Mutational analysis of a nanobody against an SH3 domain-containing protein

The target was an SH3 domain-containing protein from Ascaridoidea.

Target sequence: MMTSSENNTSNAEHEIRNDDKTKQICRVLYDFNANADDEITIKAGDCVIIEGRINDDWLYGYTISDKSKTGRFPTTYVTQ

Starting nanobody (numbered sequentially, without an antibody scheme): EVQLVESGGGLVQAGGSLRLSCVASGIIVSLNRLAWYRQPPGNERDWVATIKGGIIWYADSVKGRFTVSRDNAKNTLYLQMNSLEPEDTATYYCWDFDNDIWGQGTLVTVSS

Computed backbone of the complex, before any changes:
Amino acid sequence: MMTSSENNTSNAEHEIRNDDKTKQICRVLYDFNANADDEITIKAGDCVIIEGRINDDWLYGYTISDKSKTGRFPTTYVTQ
Amino acid sequence: EVQLVESGGGLVQAGGSLRLSCVASGIIVSLNRLAWYRQPPGNERDWVATIKGGIIWYADSVKGRFTVSRDNAKNTLYLQMNSLEPEDTATYYCWDFDNDIWGQGTLVTVSS
Repeated sequence: MMTSSENNTSNAEHEIRNDDKTKQICRVLYDFNANADDEITIKAGDCVIIEGRINDDWLYGYTISDKSKTGRFPTTYVTQ
Repeated sequence: EVQLVESGGGLVQAGGSLRLSCVASGIIVSLNRLAWYRQPPGNERDWVATIKGGIIWYADSVKGRFTVSRDNAKNTLYLQMNSLEPEDTATYYCWDFDNDIWGQGTLVTVSS
């Protein structure tokens, strides 16, 4: 069953990743500065690709602007 | 050419354990961002875990039960799966983020 929750975030941006079957793209609402090695800094106005959920408070993924920025960030800081 | 080959899947009873292997060629396992994904029958692939350098991230559904490790001498990524549940039944894949290459998958079936 395909999840439909992500259709409203970036159907056009989905075309950027040619074989991403599980990823969703979300916009960053608020700046978050990494405070640990497993966190990434994200900036309001950027987009993130979400690989999955760590828990209620944290998502795992990376920024579109720099794919080397991989790690966790707060769930409430991005649109879903 | 980059290739990833998973193995170690099989039939196991609930509560049991399995270790999956992903043997890599064309990359160096310690340098790449590598992940485990799984696809339950009739469902989409779900993220399981990612390793990059010395850092590992786990999905909430497997944390505390699954462990990722590497053997650099064998250029192999492992997924140790403990306390298996029927809901863990899936084809398990390894994925190289950097080259966007998937393995062929290895089937894990957990019987109740």

All structures and binding effects were predicted computationally, and none was measured.

Predicted binding deteriorated after F97L. In the starting design, Phe97 of the binder's CDR3 loop rested against target Tyr62, whereas the leucine variant could not be placed reliably on the target. Leucine is also hydrophobic, but may have been a poor substitute for a flat ring against tyrosine.

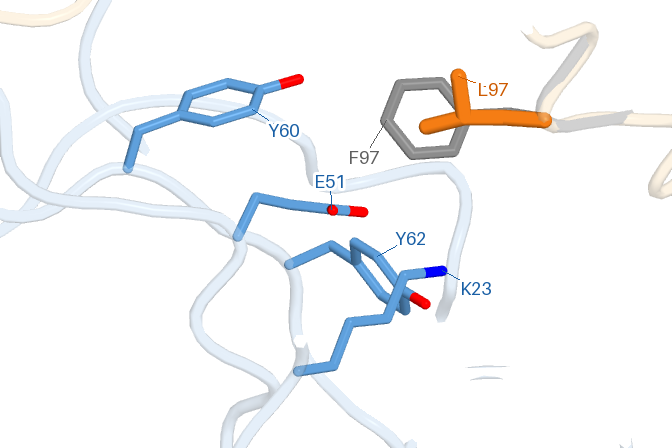
F97L is shown with the old side chain in gray, the new one in orange, and target Lys23, Glu51, Tyr60 and Tyr62 in blue. The close-ups each come from a single predicted structure, whose polar contacts are dashed; the text follows the consensus of the predictions, so the two can differ.

According to the prediction, the D100E variant bound worse than the working design, which was still the starting nanobody. Asp100 in CDR3 had no persistent target contact, yet lengthening it by one methylene left the binding mode uncertain. The contacts did not explain this loss.

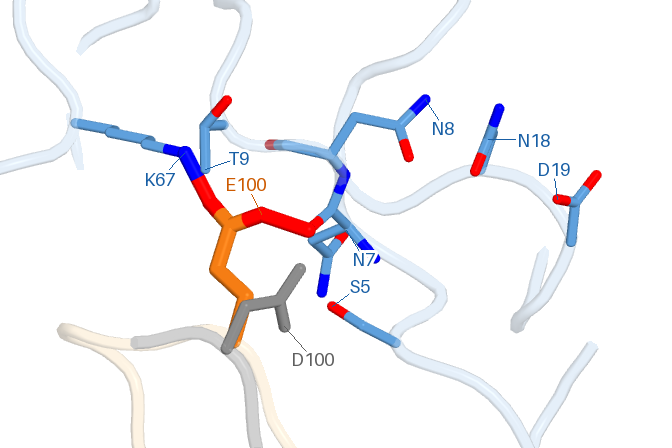
D100E is shown with target residues including Asn18, Asp19 and Lys67.

R33Y pushed predicted binding downward. Arg33 in CDR1 had hydrogen-bonded to target Thr70 and the backbone of target Lys67, and no dependable complex emerged with tyrosine. A rigid phenol probably could not reproduce the flexible reach and multiple donors of arginine.

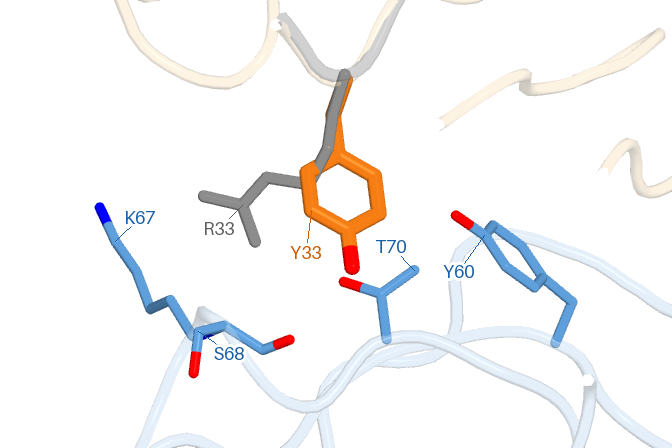
R33Y is shown with target Tyr60, Lys67, Ser68 and Thr70.

Modelled binding weakened after W57D. Trp57 in CDR2 had lain against target Asp38, Tyr60, Thr70 and Gly71 and hydrogen-bonded to the Asp38 backbone. The variant had no well-defined placement, plausibly because aspartate removed a broad packing surface and brought negative charge toward an acidic loop.

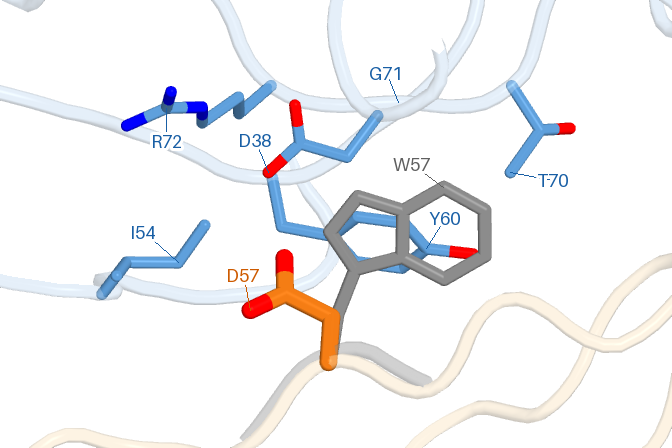
W57D is shown with target residues including Asp38, Tyr60, Thr70 and Gly71.

The Y58F variant was predicted to bind worse than the working design. Tyr58 in CDR2 only grazed target Ile54, but removing its hydroxyl left the complex poorly defined. So marginal a contact offered no clear explanation.

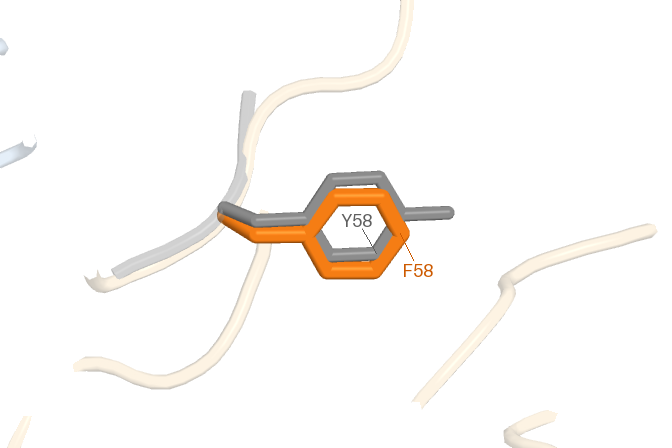
Y58F is shown with no target residue near enough to draw.

F97N lowered computed binding. A small polar amide replaced the binder ring that had met target Tyr62, and no trustworthy arrangement was found. Lost packing may have contributed, although what asparagine did instead could not be established.

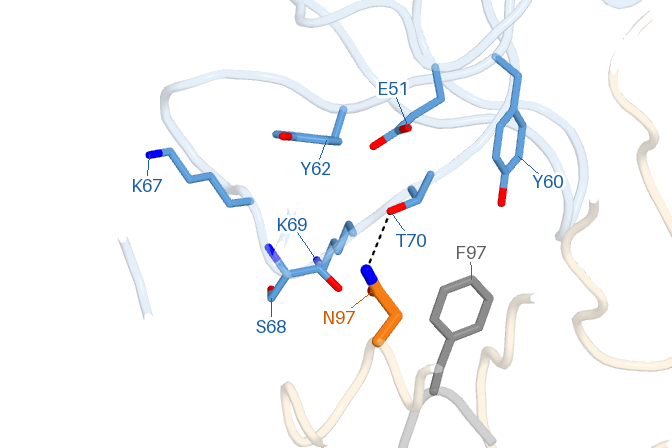
F97N is shown with target residues including Glu51, Tyr60, Tyr62 and Lys67.

Predicted binding declined after T50V. Thr50 in CDR2 had both touched and hydrogen-bonded to target Tyr60, while the valine variant could not be positioned with confidence. Valine is similar in shape but has a methyl in place of the hydroxyl, which suggested that the polar group mattered.

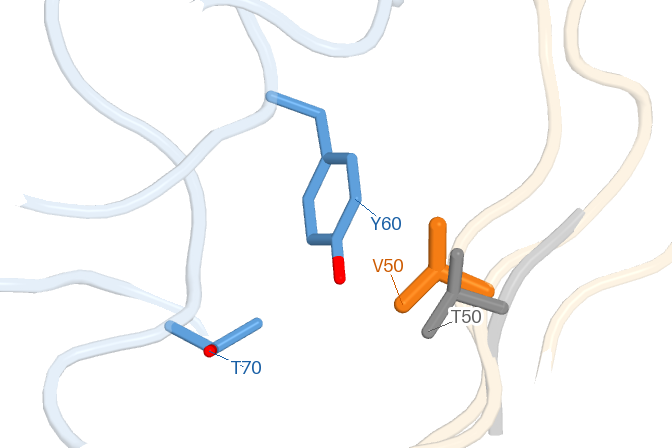
T50V is shown with target Tyr60 and Thr70.

According to the prediction, the Y58N variant bound about as well as the working design. Asparagine brushed target Arg53 and Ile54, where tyrosine had brushed only Ile54, and binder Trp47 lost its packing against target Glu51. A ring at position 58 thus appeared dispensable, but the mutation was not retained.

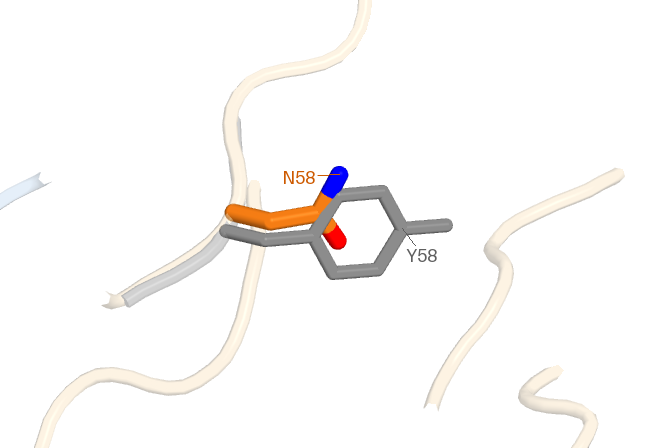
Y58N is shown with no target residue within drawing range.

F97S pushed predicted binding upward, and this variant became the working design. Serine gave up the packing against target Tyr62 and only skimmed target Glu51. The binder shifted, bringing its Arg33 against target Tyr62 and its Trp47 against target Arg53. Binder Asp60 gained a hydrogen bond to target Asn55 but lost its salt bridge and backbone hydrogen bond with Arg53. The benefit seemed to come from this repositioning more than from any contact made by serine.

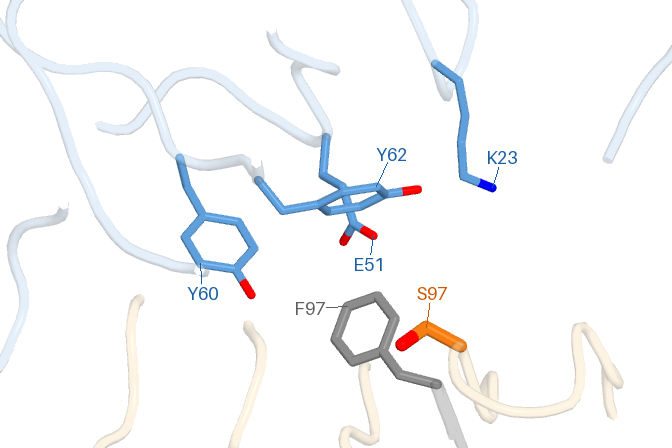
F97S is shown with target Lys23, Glu51, Tyr60 and Tyr62.

Computed binding deteriorated after I55F. Both side chains at this CDR2 position lay against target Asp37 and Asp38, so the contacts did not account for the difference. The acidic loop may simply have offered little to a bulkier aromatic group.

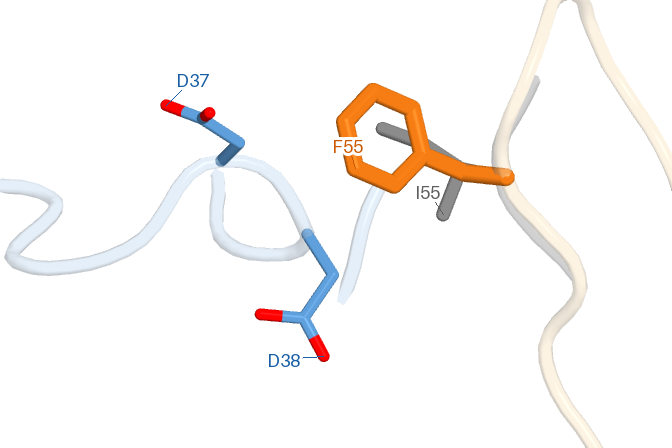
I55F is shown with target Asp37 and Asp38.

The R33G variant was expected to bind worse than the working design. There, binder Arg33 formed a salt bridge with target Glu51, lay against Tyr62 and Thr70, and hydrogen-bonded to Thr70 and the Lys67 backbone. Glycine kept no lasting contact and the nanobody sat differently, consistent with arginine helping to set its orientation.

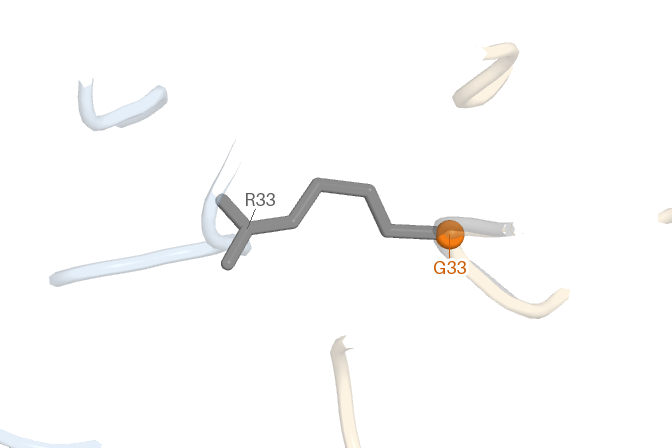
R33G is shown with no target residue close enough to include.

S97I drove predicted binding sharply downward. Binder Ser97 had made only a glancing contact with target Glu51, and isoleucine yielded no reliable complex. With so little contact to lose, the likelier cause was a branched, nonpolar side chain fitting poorly beside the carboxylate.

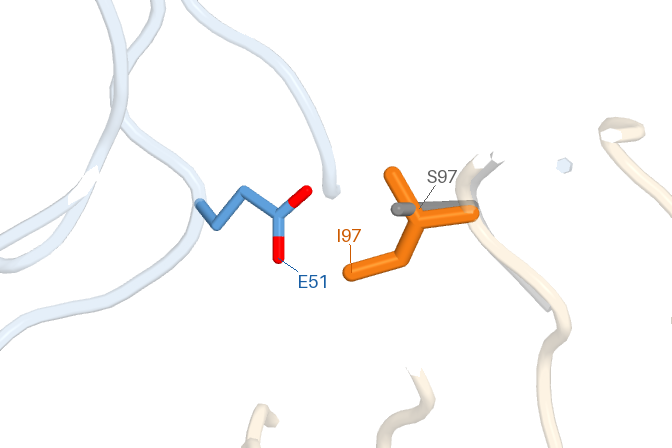
S97I is shown with target Glu51.

Predicted binding improved after T50S, which was carried forward to give F97S+T50S. Serine leaned on target Tyr60 just as threonine had, so no new contact explained the gain. Together with the valine result, this suggested that the site preferred a small hydroxyl-bearing residue and had no need for threonine's methyl.

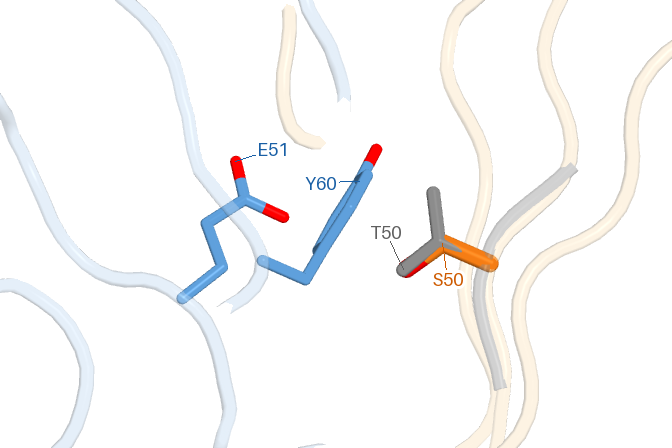
T50S is shown with target Glu51 and Tyr60.

According to the prediction, the W57Y variant bound far worse than the working design. Binder Trp57 had still spanned target Asp38, Tyr60, Thr70 and Gly71, whereas tyrosine left the placement unresolved. Aromatic character alone was apparently insufficient, perhaps because the indole both covered this patch and presented its NH to the Asp38 backbone.

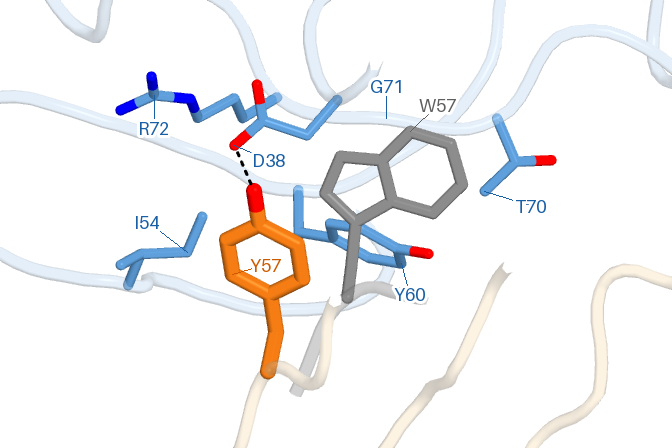
W57Y is shown with target residues including Asp38, Tyr60, Thr70 and Gly71.

S97W reduced modelled binding. Binder Ser97, by then hydrogen-bonded to target Glu51, gave way to a tryptophan that contacted target Arg17, Tyr62 and Lys67 and hydrogen-bonded to Arg17 through its own backbone. The binder shifted, and its Tyr37, Ser50 and Lys52 gained hydrogen bonds to target Glu51, Tyr60 and the Ser68 backbone, respectively. However, binder Trp47 and Lys52 lost their packing against target Arg53 and Thr70, and binder Asp60 lost its bond to target Asn55. The new contacts apparently did not repay the cost of accommodating the large ring.

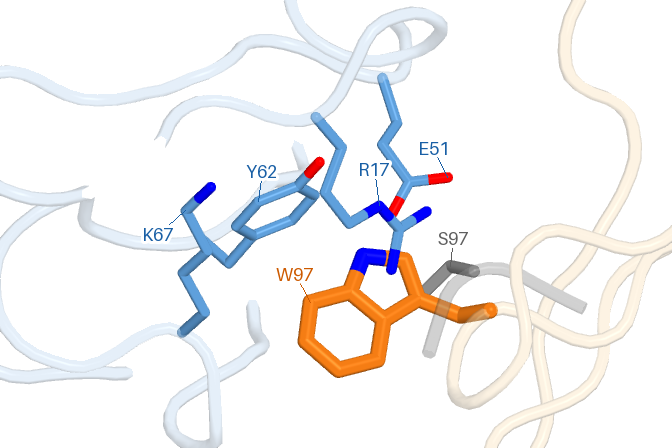
S97W is shown with target Arg17, Glu51, Tyr62 and Lys67.

Computed binding deteriorated severely after R33S. Binder Arg33 had rested on target Tyr62 and Thr70 and hydrogen-bonded to the Lys67 backbone, and the serine variant had no dependable binding mode. Serine was probably too short to span these residues, and, like tyrosine and glycine, it lacked the positive charge.

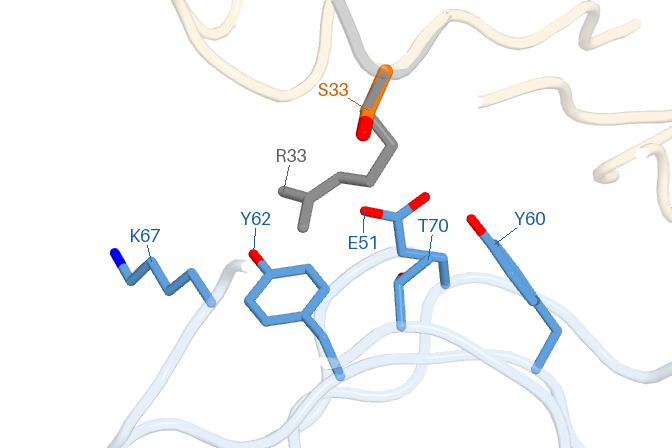
R33S is shown with target Glu51, Tyr60, Tyr62, Lys67 and Thr70.

The A59V variant was predicted to bind better than the working design, which became F97S+T50S+A59V. Alanine and valine at this CDR2 position both made only light contact with target Arg53 and Ile54, although the binder moved on the target. The larger side chain may have favored a better seating, but its contacts revealed no cause.

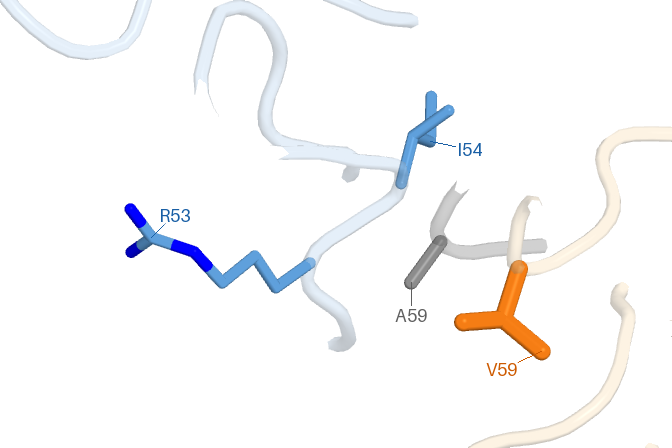
A59V is shown with target Arg53 and Ile54.

S97F moved predicted binding upward, and the reversion was kept. Where serine had grazed target Lys23 and Glu51, phenylalanine settled against target Tyr62 and Lys67. Binder Arg33 released Tyr62 and the Lys67 backbone and, along with binder Ser50, gained a hydrogen bond to target Tyr60. Binder Tyr37 switched its hydrogen bond from the backbone of target Glu51 to the side chain. Because the opposite mutation had helped earlier, the preference at position 97 appeared to depend on T50S, A59V or both.

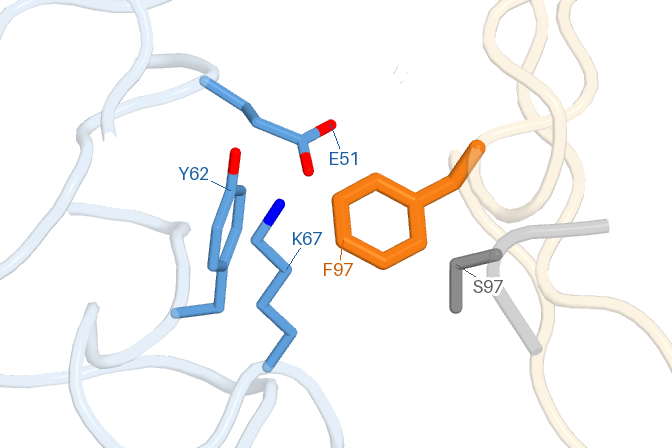
S97F is shown with target Glu51, Tyr62 and Lys67.

Modelled binding fell steeply after W57S. Serine still touched target Tyr60 but lost tryptophan's packing against target Asp38, Thr70 and Gly71 and its bond to the Asp38 backbone. Binder Ser50 also lost its hydrogen bond to Tyr60, suggesting that the indole supported neighboring interactions as well.

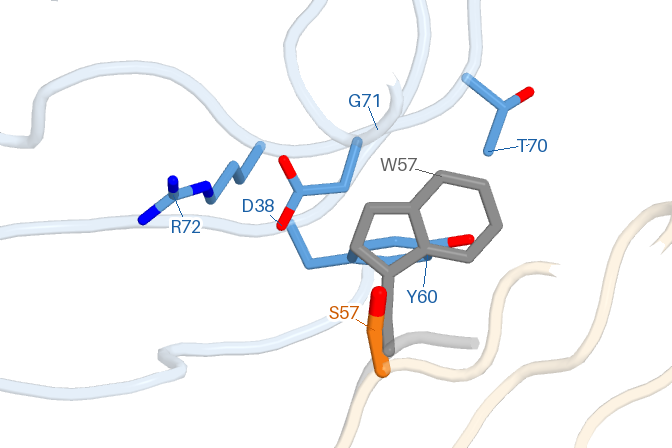
W57S is shown with target Asp38, Tyr60, Thr70, Gly71 and Arg72.

The best design overall was T50S+A59V, with Phe97 restored. Its interface was modelled with confidence, and it was predicted to bind far better than the starting nanobody.

Final sequence: EVQLVESGGGLVQAGGSLRLSCVASGIIVSLNRLAWYRQPPGNERDWVASIKGGIIWYVDSVKGRFTVSRDNAKNTLYLQMNSLEPEDTATYYCWDFDNDIWGQGTLVTVSS

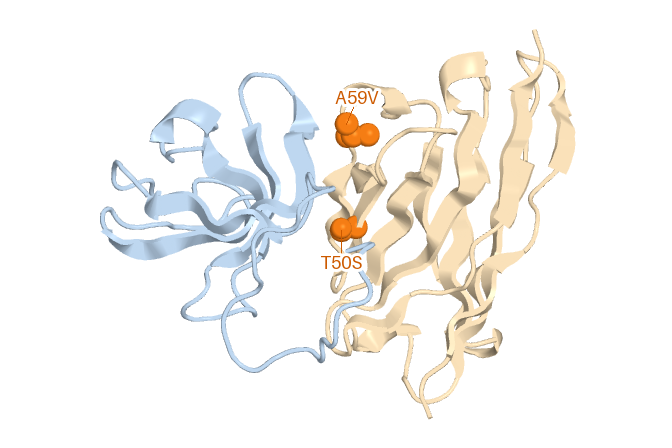
The final complex is shown with the target in pale blue, the binder in pale orange and the T50S+A59V side chains as orange spheres.

Taken together, the predictions favored a binder centered on the target strands bearing Glu51, Tyr60, Tyr62 and Thr70. On the binder, they favored tryptophan at position 57 for broad packing and a backbone hydrogen bond, and arginine at 33 as a long, charged donor. Serine was preferred at 50, valine over alanine at 59, and phenylalanine at 97 once those two were present. Framework residues Tyr37, Trp47 and Asp60 extended the interface along the target stretch from Glu51 to Asn55, although they were never varied. The predictions disfavored every tested replacement of binder Arg33 or Trp57, loss of the hydroxyl at 50, phenylalanine at 55 or 58, glutamate at 100, and leucine, isoleucine, asparagine or tryptophan at 97.